# Fitting a nanobody to a PilZ domain protein

How do you grip a surface where greasy isoleucine and leucine side chains lie among charged residues and loop backbone? That is the problem at this site on a PilZ domain-containing protein from Halobacillus.

The target sequence: MRYKRHETLRYKFKDPLPASFKIIKIDDHAVDTTQGHGHIINMSPGGLRLAINLKLPAKQKVQLFVETTILNHSLHFISDVVWTKPVGSTQHYGLIFIDDHHEEIMKILKEYHKKQQSNFLLG

The starting nanobody: QVQLQESGGGLVQAGGSLRLSCAASGNIDSFYFMGWYRQAPGKEREFVASIINDGITIYADSVKGRFTISRDNAKNTVYLQMNSLKPEDTAVYYCAVSDTLDPNSPGAKTYWGQGTQVTVSS

Predicted structure:
Amino acid sequence: MRYKRHETLRYKFKDPLPASFKIIKIDDHAVDTTQGHGHIINMSPGGLRLAINLKLPAKQKVQLFVETTILNHSLHFISDVVWTKPVGSTQHYGLIFIDDHHEEIMKILKEYHKKQQSNFLLG
Amino acid sequence: QVQLQESGGGLVQAGGSLRLSCAASGNIDSFYFMGWYRQAPGKEREFVASIINDGITIYADSVKGRFTISRDNAKNTVYLQMNSLKPEDTAVYYCAVSDTLDPNSPGAKTYWGQGTQVTVSS
């Protein structure tokens, strides 16, 4: 049951969410970078699509630490980069979360979706 | 194919400042890393600072808060502003460009400058 609900819940944000990121690992080595900025295009309990200007070499494994806020909840993710796609002047990255956030994200995305529907109907 | 020209080294008293420059000639569009390493006499070359293709920076712990790296993409030039210099910062400083993001494992395609001497007197 949890996997079916997790696999079907991918929310595309009408206005992409502001996010910040750091590179925390390249191949086998931990690194400490300054903070970059971008936007989250969509999110599921297991991953997200991040739009940033950073170009990553295809042959290196990269982990990103990503932060955002949804409905006043601060969220942060340790993620593996699993694909990239150039989109205009930016790069979009598919991220898979390494740490388990499934239940927390599912609750927050369902709440966010309900509030967007309520605001739309009232407006 | 890539040539690097460092400048800005010299002698300075402790607490002083220096600004290093590294101008790259040739095509560096396929490189992800441009930065600085240093080597003191009798020691291994160590990483100092780098700037990645979108302005993300990495600093060695020993220089955080004192050194600032920046890049002028129009001139293919990277700068290292070194403030609050200490005698232990004395070294030959080398500019590098590399096809890897990892400062601890320079990639197969890494170009080095000739180095510029920085000497910090007490």

All structures and binding outcomes here are computed estimates, and none has been measured. Numbering runs sequentially along each chain, with no antibody scheme. Each step swaps binder residues in the working design, the best so far.

## 1. D54S

Asp54 in CDR2 rests against target Asn53 and Leu54. Does D54S help or hurt?

It is predicted to hurt badly and is dropped. No reliable binding pose emerges, perhaps because serine is too small to preserve that fit.

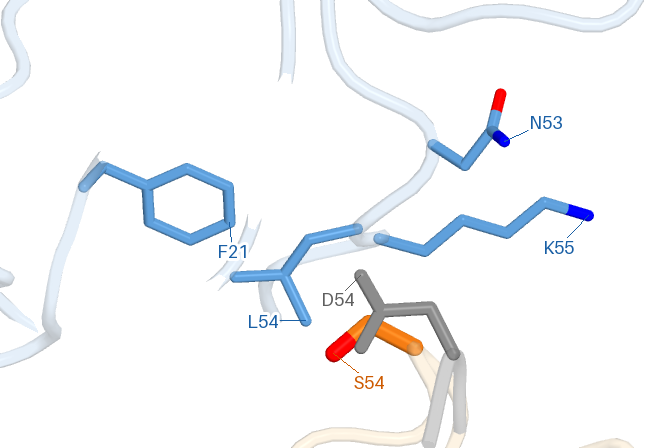
D54S on the earlier pose, with the old side chain gray, the new one orange, and target Phe21, Asn53, Leu54 and Lys55 blue. Each close-up shows one of several predicted models, with close polar atoms joined by dashes; the text counts only contacts that most of the models share.

## 2. I52F and T100S

Ile52 in CDR2 touches target Leu54, and Thr100 in CDR3 hydrogen-bonds to target Gln60. Do I52F and T100S make a weaker binder?

No, a stronger one is predicted, and both swaps stay. Both contacts survive, while binder Asn53, Ile56 and Leu101 newly reach the target's Asn53 backbone, Ile23 and Leu56, respectively. The larger ring may settle the loops against this hydrophobic patch, though either swap could be responsible.

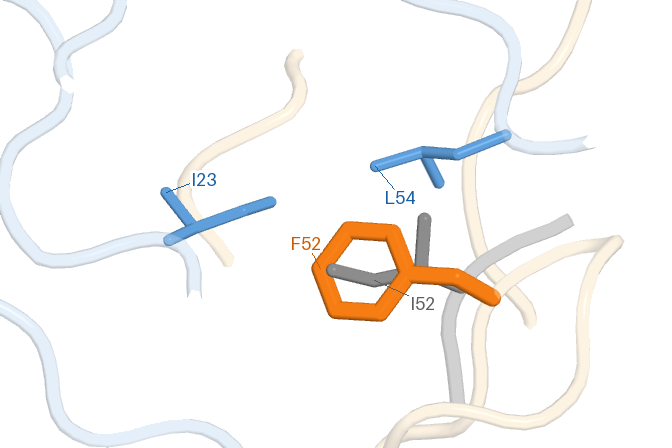
I52F beside target Ile23 and Leu54.

## 3. N53Y and I58Y

In CDR2, Asn53 hydrogen-bonds to the target backbone at Asn53 and Lys55, and Ile58 leans on target Thr33. What would N53Y and I58Y do to engagement?

Much weaker engagement is expected, so neither stays. The variant finds no convincing pose. Lost backbone bonds or the bulk of either ring could explain it.

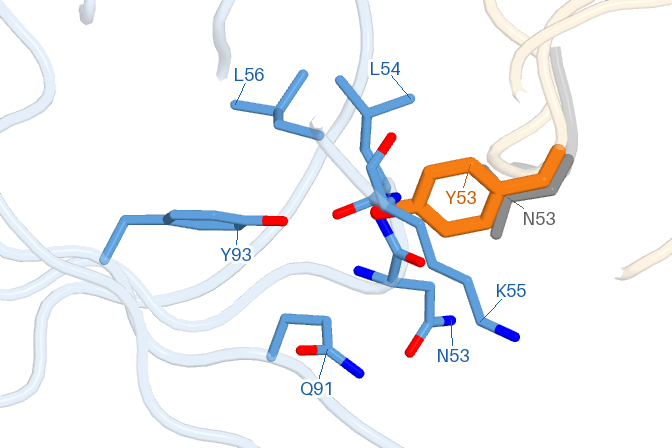
N53Y on the earlier pose, with target Asn53, Leu54, Lys55 and Tyr93.

## 4. Y32R and D102S

Tyr32 in CDR1 lies across target Lys55, Leu56 and Pro57. Asp102 in CDR3 touches target Ile26 and hydrogen-bonds to target His29. With Y32R and D102S, would binding suffer?

Yes, predicted binding suffers greatly, and the pair is discarded. No dependable pose remains, possibly because arginine trades a packing ring for positive charge near a lysine.

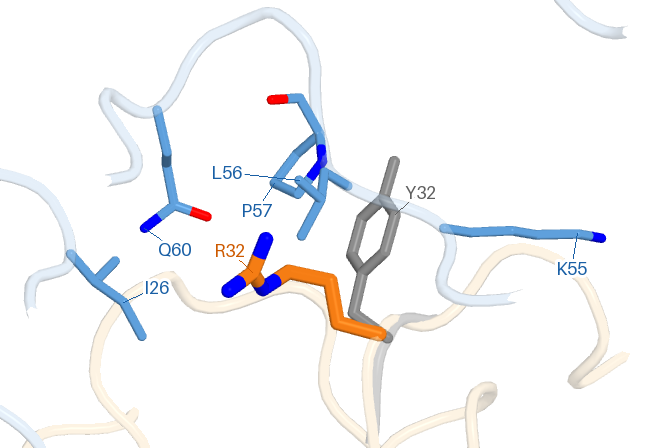
Y32R on the earlier pose, with target Lys55, Leu56 and Pro57.

## 5. Y32F and S105T

Tyr32 covers that same stretch, while Ser105 in CDR3 only grazes target His29. How do Y32F and S105T change affinity?

They lower predicted affinity and are left behind. Both new residues make the old contacts, so these do not explain the loss.

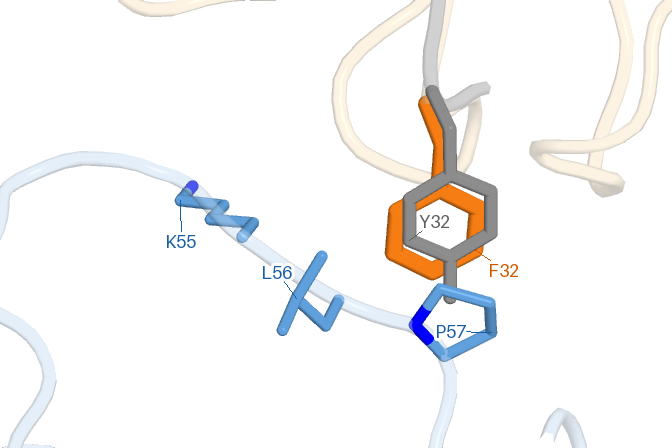
Y32F beside target Lys55, Leu56 and Pro57.

## 6. Y32K and L101Y

Tyr32 shares target Leu56 and Pro57 with CDR3's Leu101, which also touches target Ile26 and bonds through its backbone to target Gln60. What effect do Y32K and L101Y have on affinity?

Computed affinity falls sharply, and both are rejected. The pose is uncertain: lysine may be repelled by target Lys55, or tyrosine may overfill leucine's space.

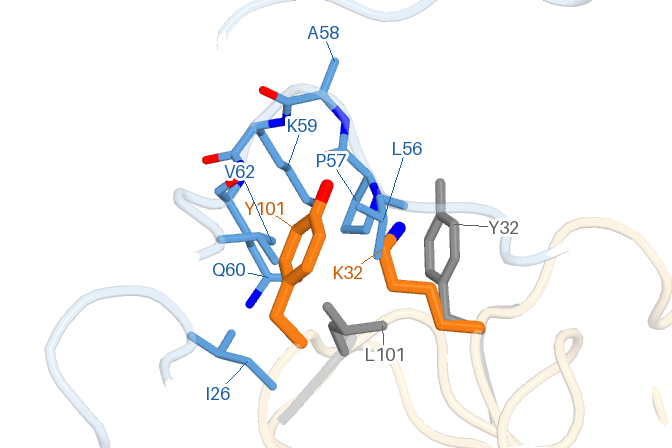
L101Y and Y32K on the earlier pose, with target Ile26, Leu56, Pro57 and Gln60.

## 7. I56L and D99N

Ile56 in CDR2 sits against target Ile23 and Thr33, and Asp99 in CDR3 forms a salt bridge with target Lys59. Do I56L and D99N help or hurt?

They hurt severely in the prediction and are dropped. No clear pose forms. Asparagine cannot keep the salt bridge, and leucine branches differently; either might matter.

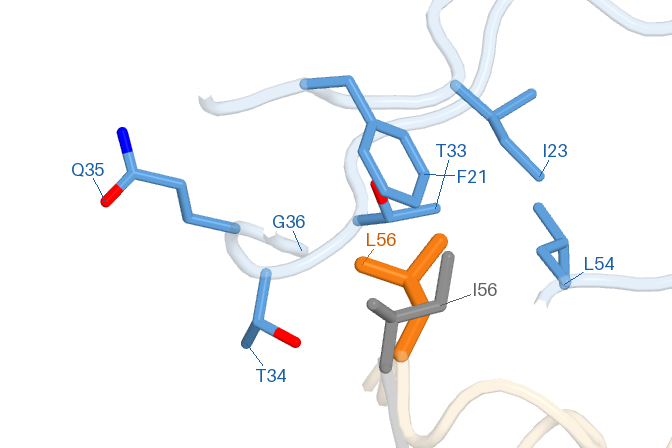
I56L on the earlier pose, with target Phe21, Ile23, Thr33 and Leu54.

## 8. D102N

Asp102 still contacts target Ile26 and His29. Does D102N weaken the binder?

No, it is predicted to bind more strongly and becomes the working design. Asn102 merely brushes target Gln60, but Phe52 gains target Ile23, and Leu101 trades packing against target Leu56 for Gln60. Removing the charge may let these hydrophobic side chains settle better.

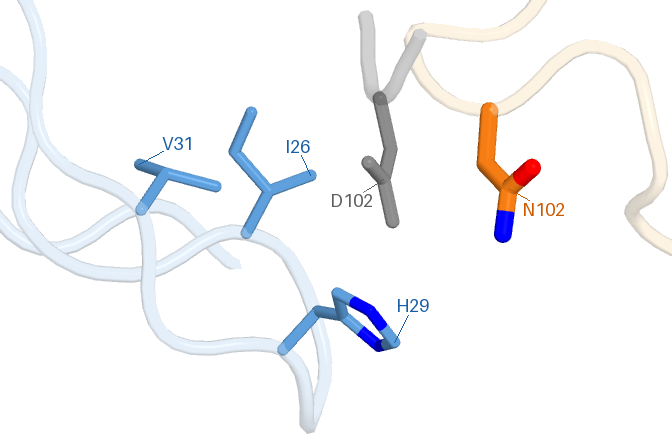
D102N with target Ile26, His29 and Val31.

## 9. N53G and T57S

Binder Asn53 holds the target backbone, while Thr57 in CDR2 bonds to target Thr34 through both backbone and side chain. What follows for engagement from N53G and T57S?

Far weaker engagement is predicted, so the working design stands. No trustworthy pose appears. Glycine removes asparagine's hydrogen bonds and may loosen the loop, although its effect is not isolated.

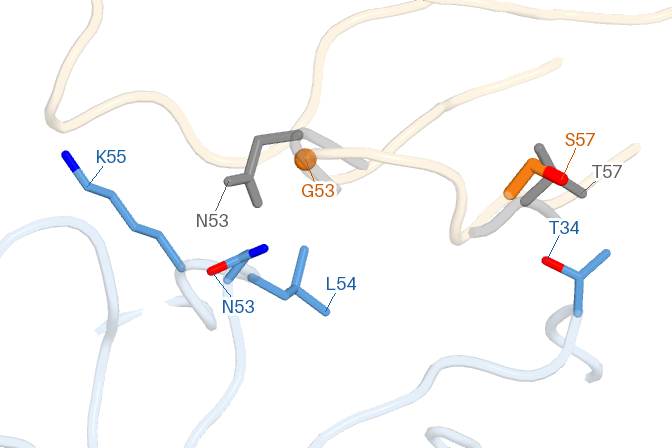
T57S and N53G with target Thr34, Asn53, Leu54 and Lys55.

## 10. N53G and G55V

Near binder Asn53 and its bonds to the target backbone, Gly55 lightly touches target Thr34. Would binding suffer with N53G and G55V?

Yes, modelled binding suffers heavily, and neither is kept. Again the pose is unresolved. The shared loss of asparagine is a plausible cause, though valine could also strain the turn.

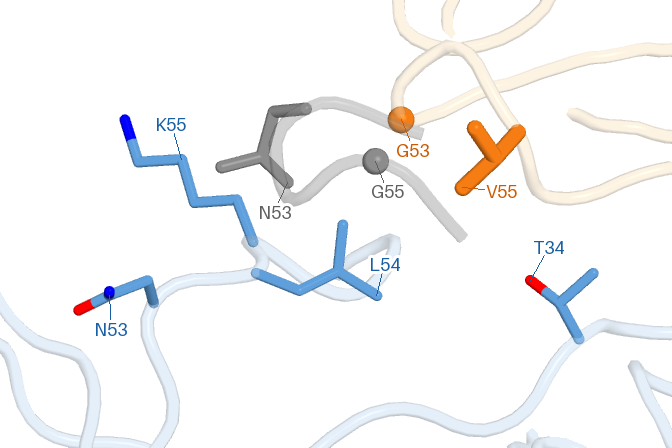
N53G and G55V with target Thr34, Asn53, Leu54 and Lys55.

## 11. F31I and T57S

Phe31 in CDR1 has no lasting target contact, whereas Thr57 bonds to target Thr34. How do F31I and T57S change affinity?

They raise predicted affinity, and both carry forward. Ile31 also lacks a steady contact, and Ser57 keeps only the backbone bonds. Asn102 gains a hydrogen bond to target Asp27, while Ser100 loses its bond to target Gln60. Backbone pairing seems sufficient at position 57, but the contacts do not clearly explain the gain.

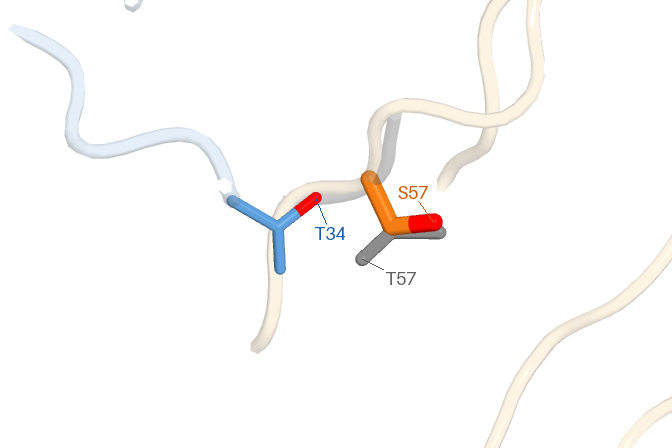
T57S beside target Thr34.

## 12. F52N and G55V

Phe52 presses against target Ile23 and Leu54, and Gly55 skims target Thr34. What effect do F52N and G55V have on affinity?

Expected affinity drops steeply, and the pair is set aside. There is no credible pose. Polar asparagine probably covers the greasy patch poorly, and valine may again distort the turn.

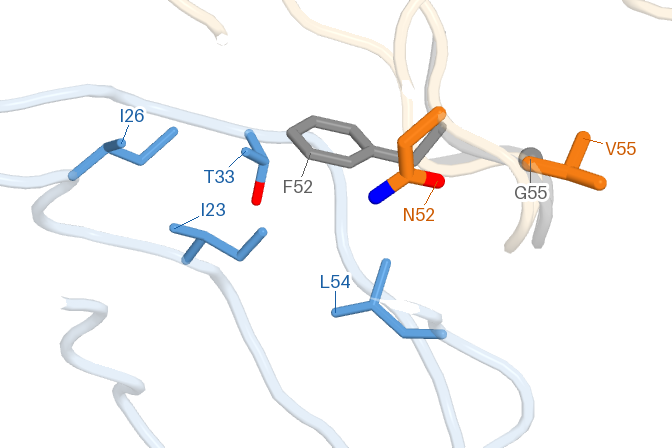
F52N and G55V on the earlier pose, with target Ile23, Ile26, Thr33 and Leu54.

## 13. S57T

Ser57 pairs its backbone with target Thr34. Does restoring threonine through S57T help or hurt?

It hurts predicted binding greatly, so serine stays. The binder shifts, Thr57 has no stable contact, and Ile56, Ile58 and Asn102 lose target Ile23, Val31 and Asp27, respectively. Threonine fitted earlier alongside Phe31, so the cost of its extra methyl group seems to depend on context.

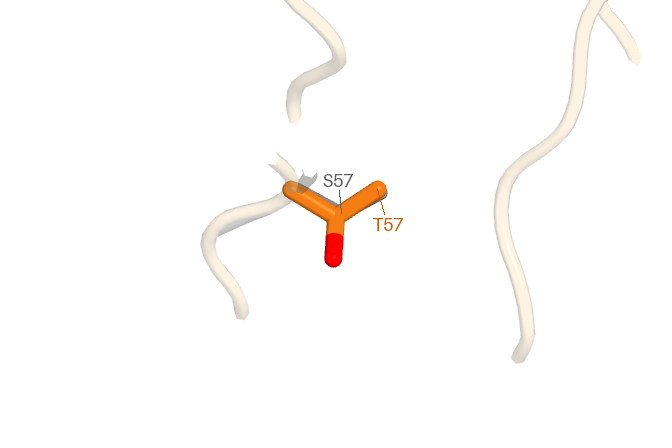
S57T, with the old binder laid onto the new pose and no target residue close enough to draw.

## 14. D99Y

Asp99 now only grazes target Pro57 and Gln60. Does D99Y make a weaker binder?

Yes, a much weaker one by prediction, so aspartate remains. No reliable pose emerges. Such faint contacts cannot explain this; aspartate may support CDR3's shape or complement nearby positive charge.

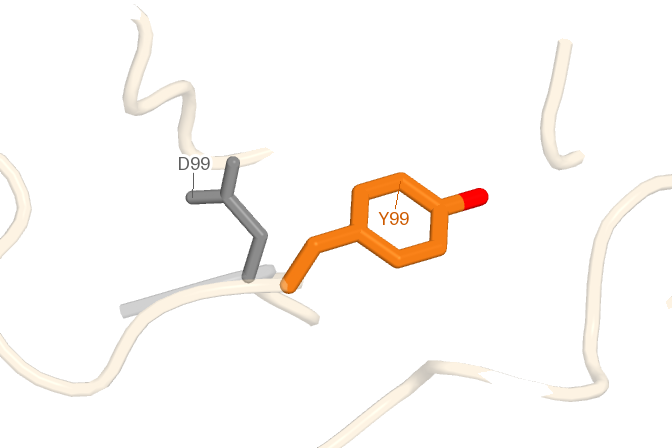
D99Y on the earlier pose, with no target residue close enough to draw.

## 15. Y32Q and L101H

Tyr32 covers target Lys55 through Pro57, and Leu101 meets target Ile26, Pro57 and Gln60. What would Y32Q and L101H mean for engagement?

Modelled engagement is far weaker, and both are dropped. The variant has no settled pose, plausibly because more polar side chains replace the hydrophobic packing around the proline.

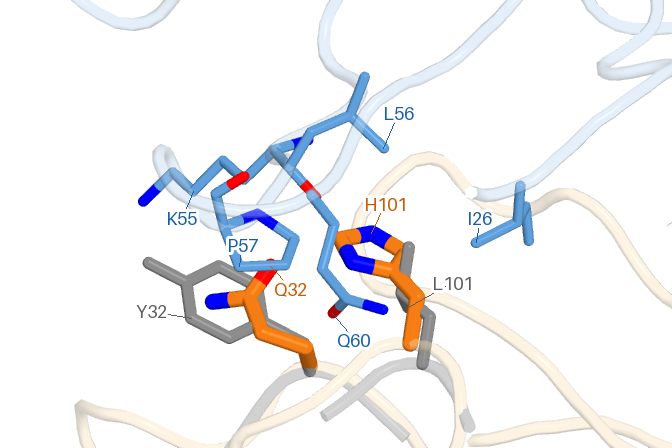
L101H and Y32Q on the earlier pose, with target Ile26, Lys55, Leu56, Pro57 and Gln60.

## What this target wants

The best design carries F31I, I52F, T57S, T100S and D102N. It is predicted to bind far better than the start, through a confidently modelled interface.

Its sequence: QVQLQESGGGLVQAGGSLRLSCAASGNIDSIYFMGWYRQAPGKEREFVASIFNDGISIYADSVKGRFTISRDNAKNTVYLQMNSLKPEDTAVYYCAVSDSLNPNSPGAKTYWGQGTQVTVSS

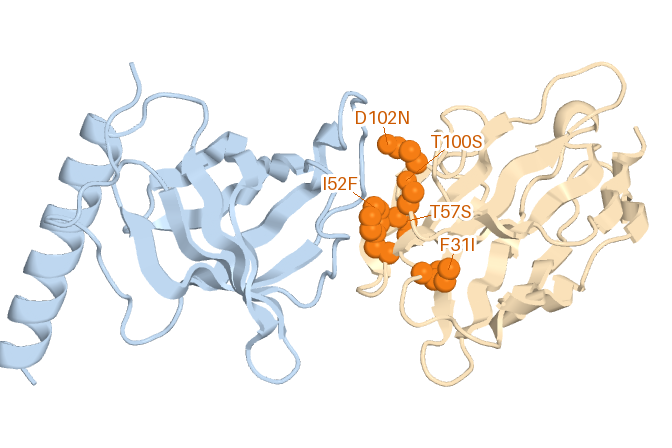
The final complex, with the target pale blue, the binder pale orange and the changed side chains as orange spheres.

The predictions favor hydrophobic packing edged by backbone hydrogen bonds. In CDR2, Phe52 and Ile56 cover target Ile23 and Leu54, and Ile58 meets target Val31 and Thr33. Binder Tyr32 and Leu101 flank target Pro57.

Around that core, they favor compact polar residues: binder Asn53 to bond with target backbone, Asp54 beside it, Ser57 paired with target Thr34, and neutral Asn102 reaching target Asp27. Framework Lys64 adds a salt bridge to target Asp32.

They disfavor serine at binder position 54, tyrosine at 99 and, in the final context, threonine at 57. Replacing binder Tyr32, Asn53, Gly55 or Leu101 also looks risky, although that evidence comes entirely from paired swaps.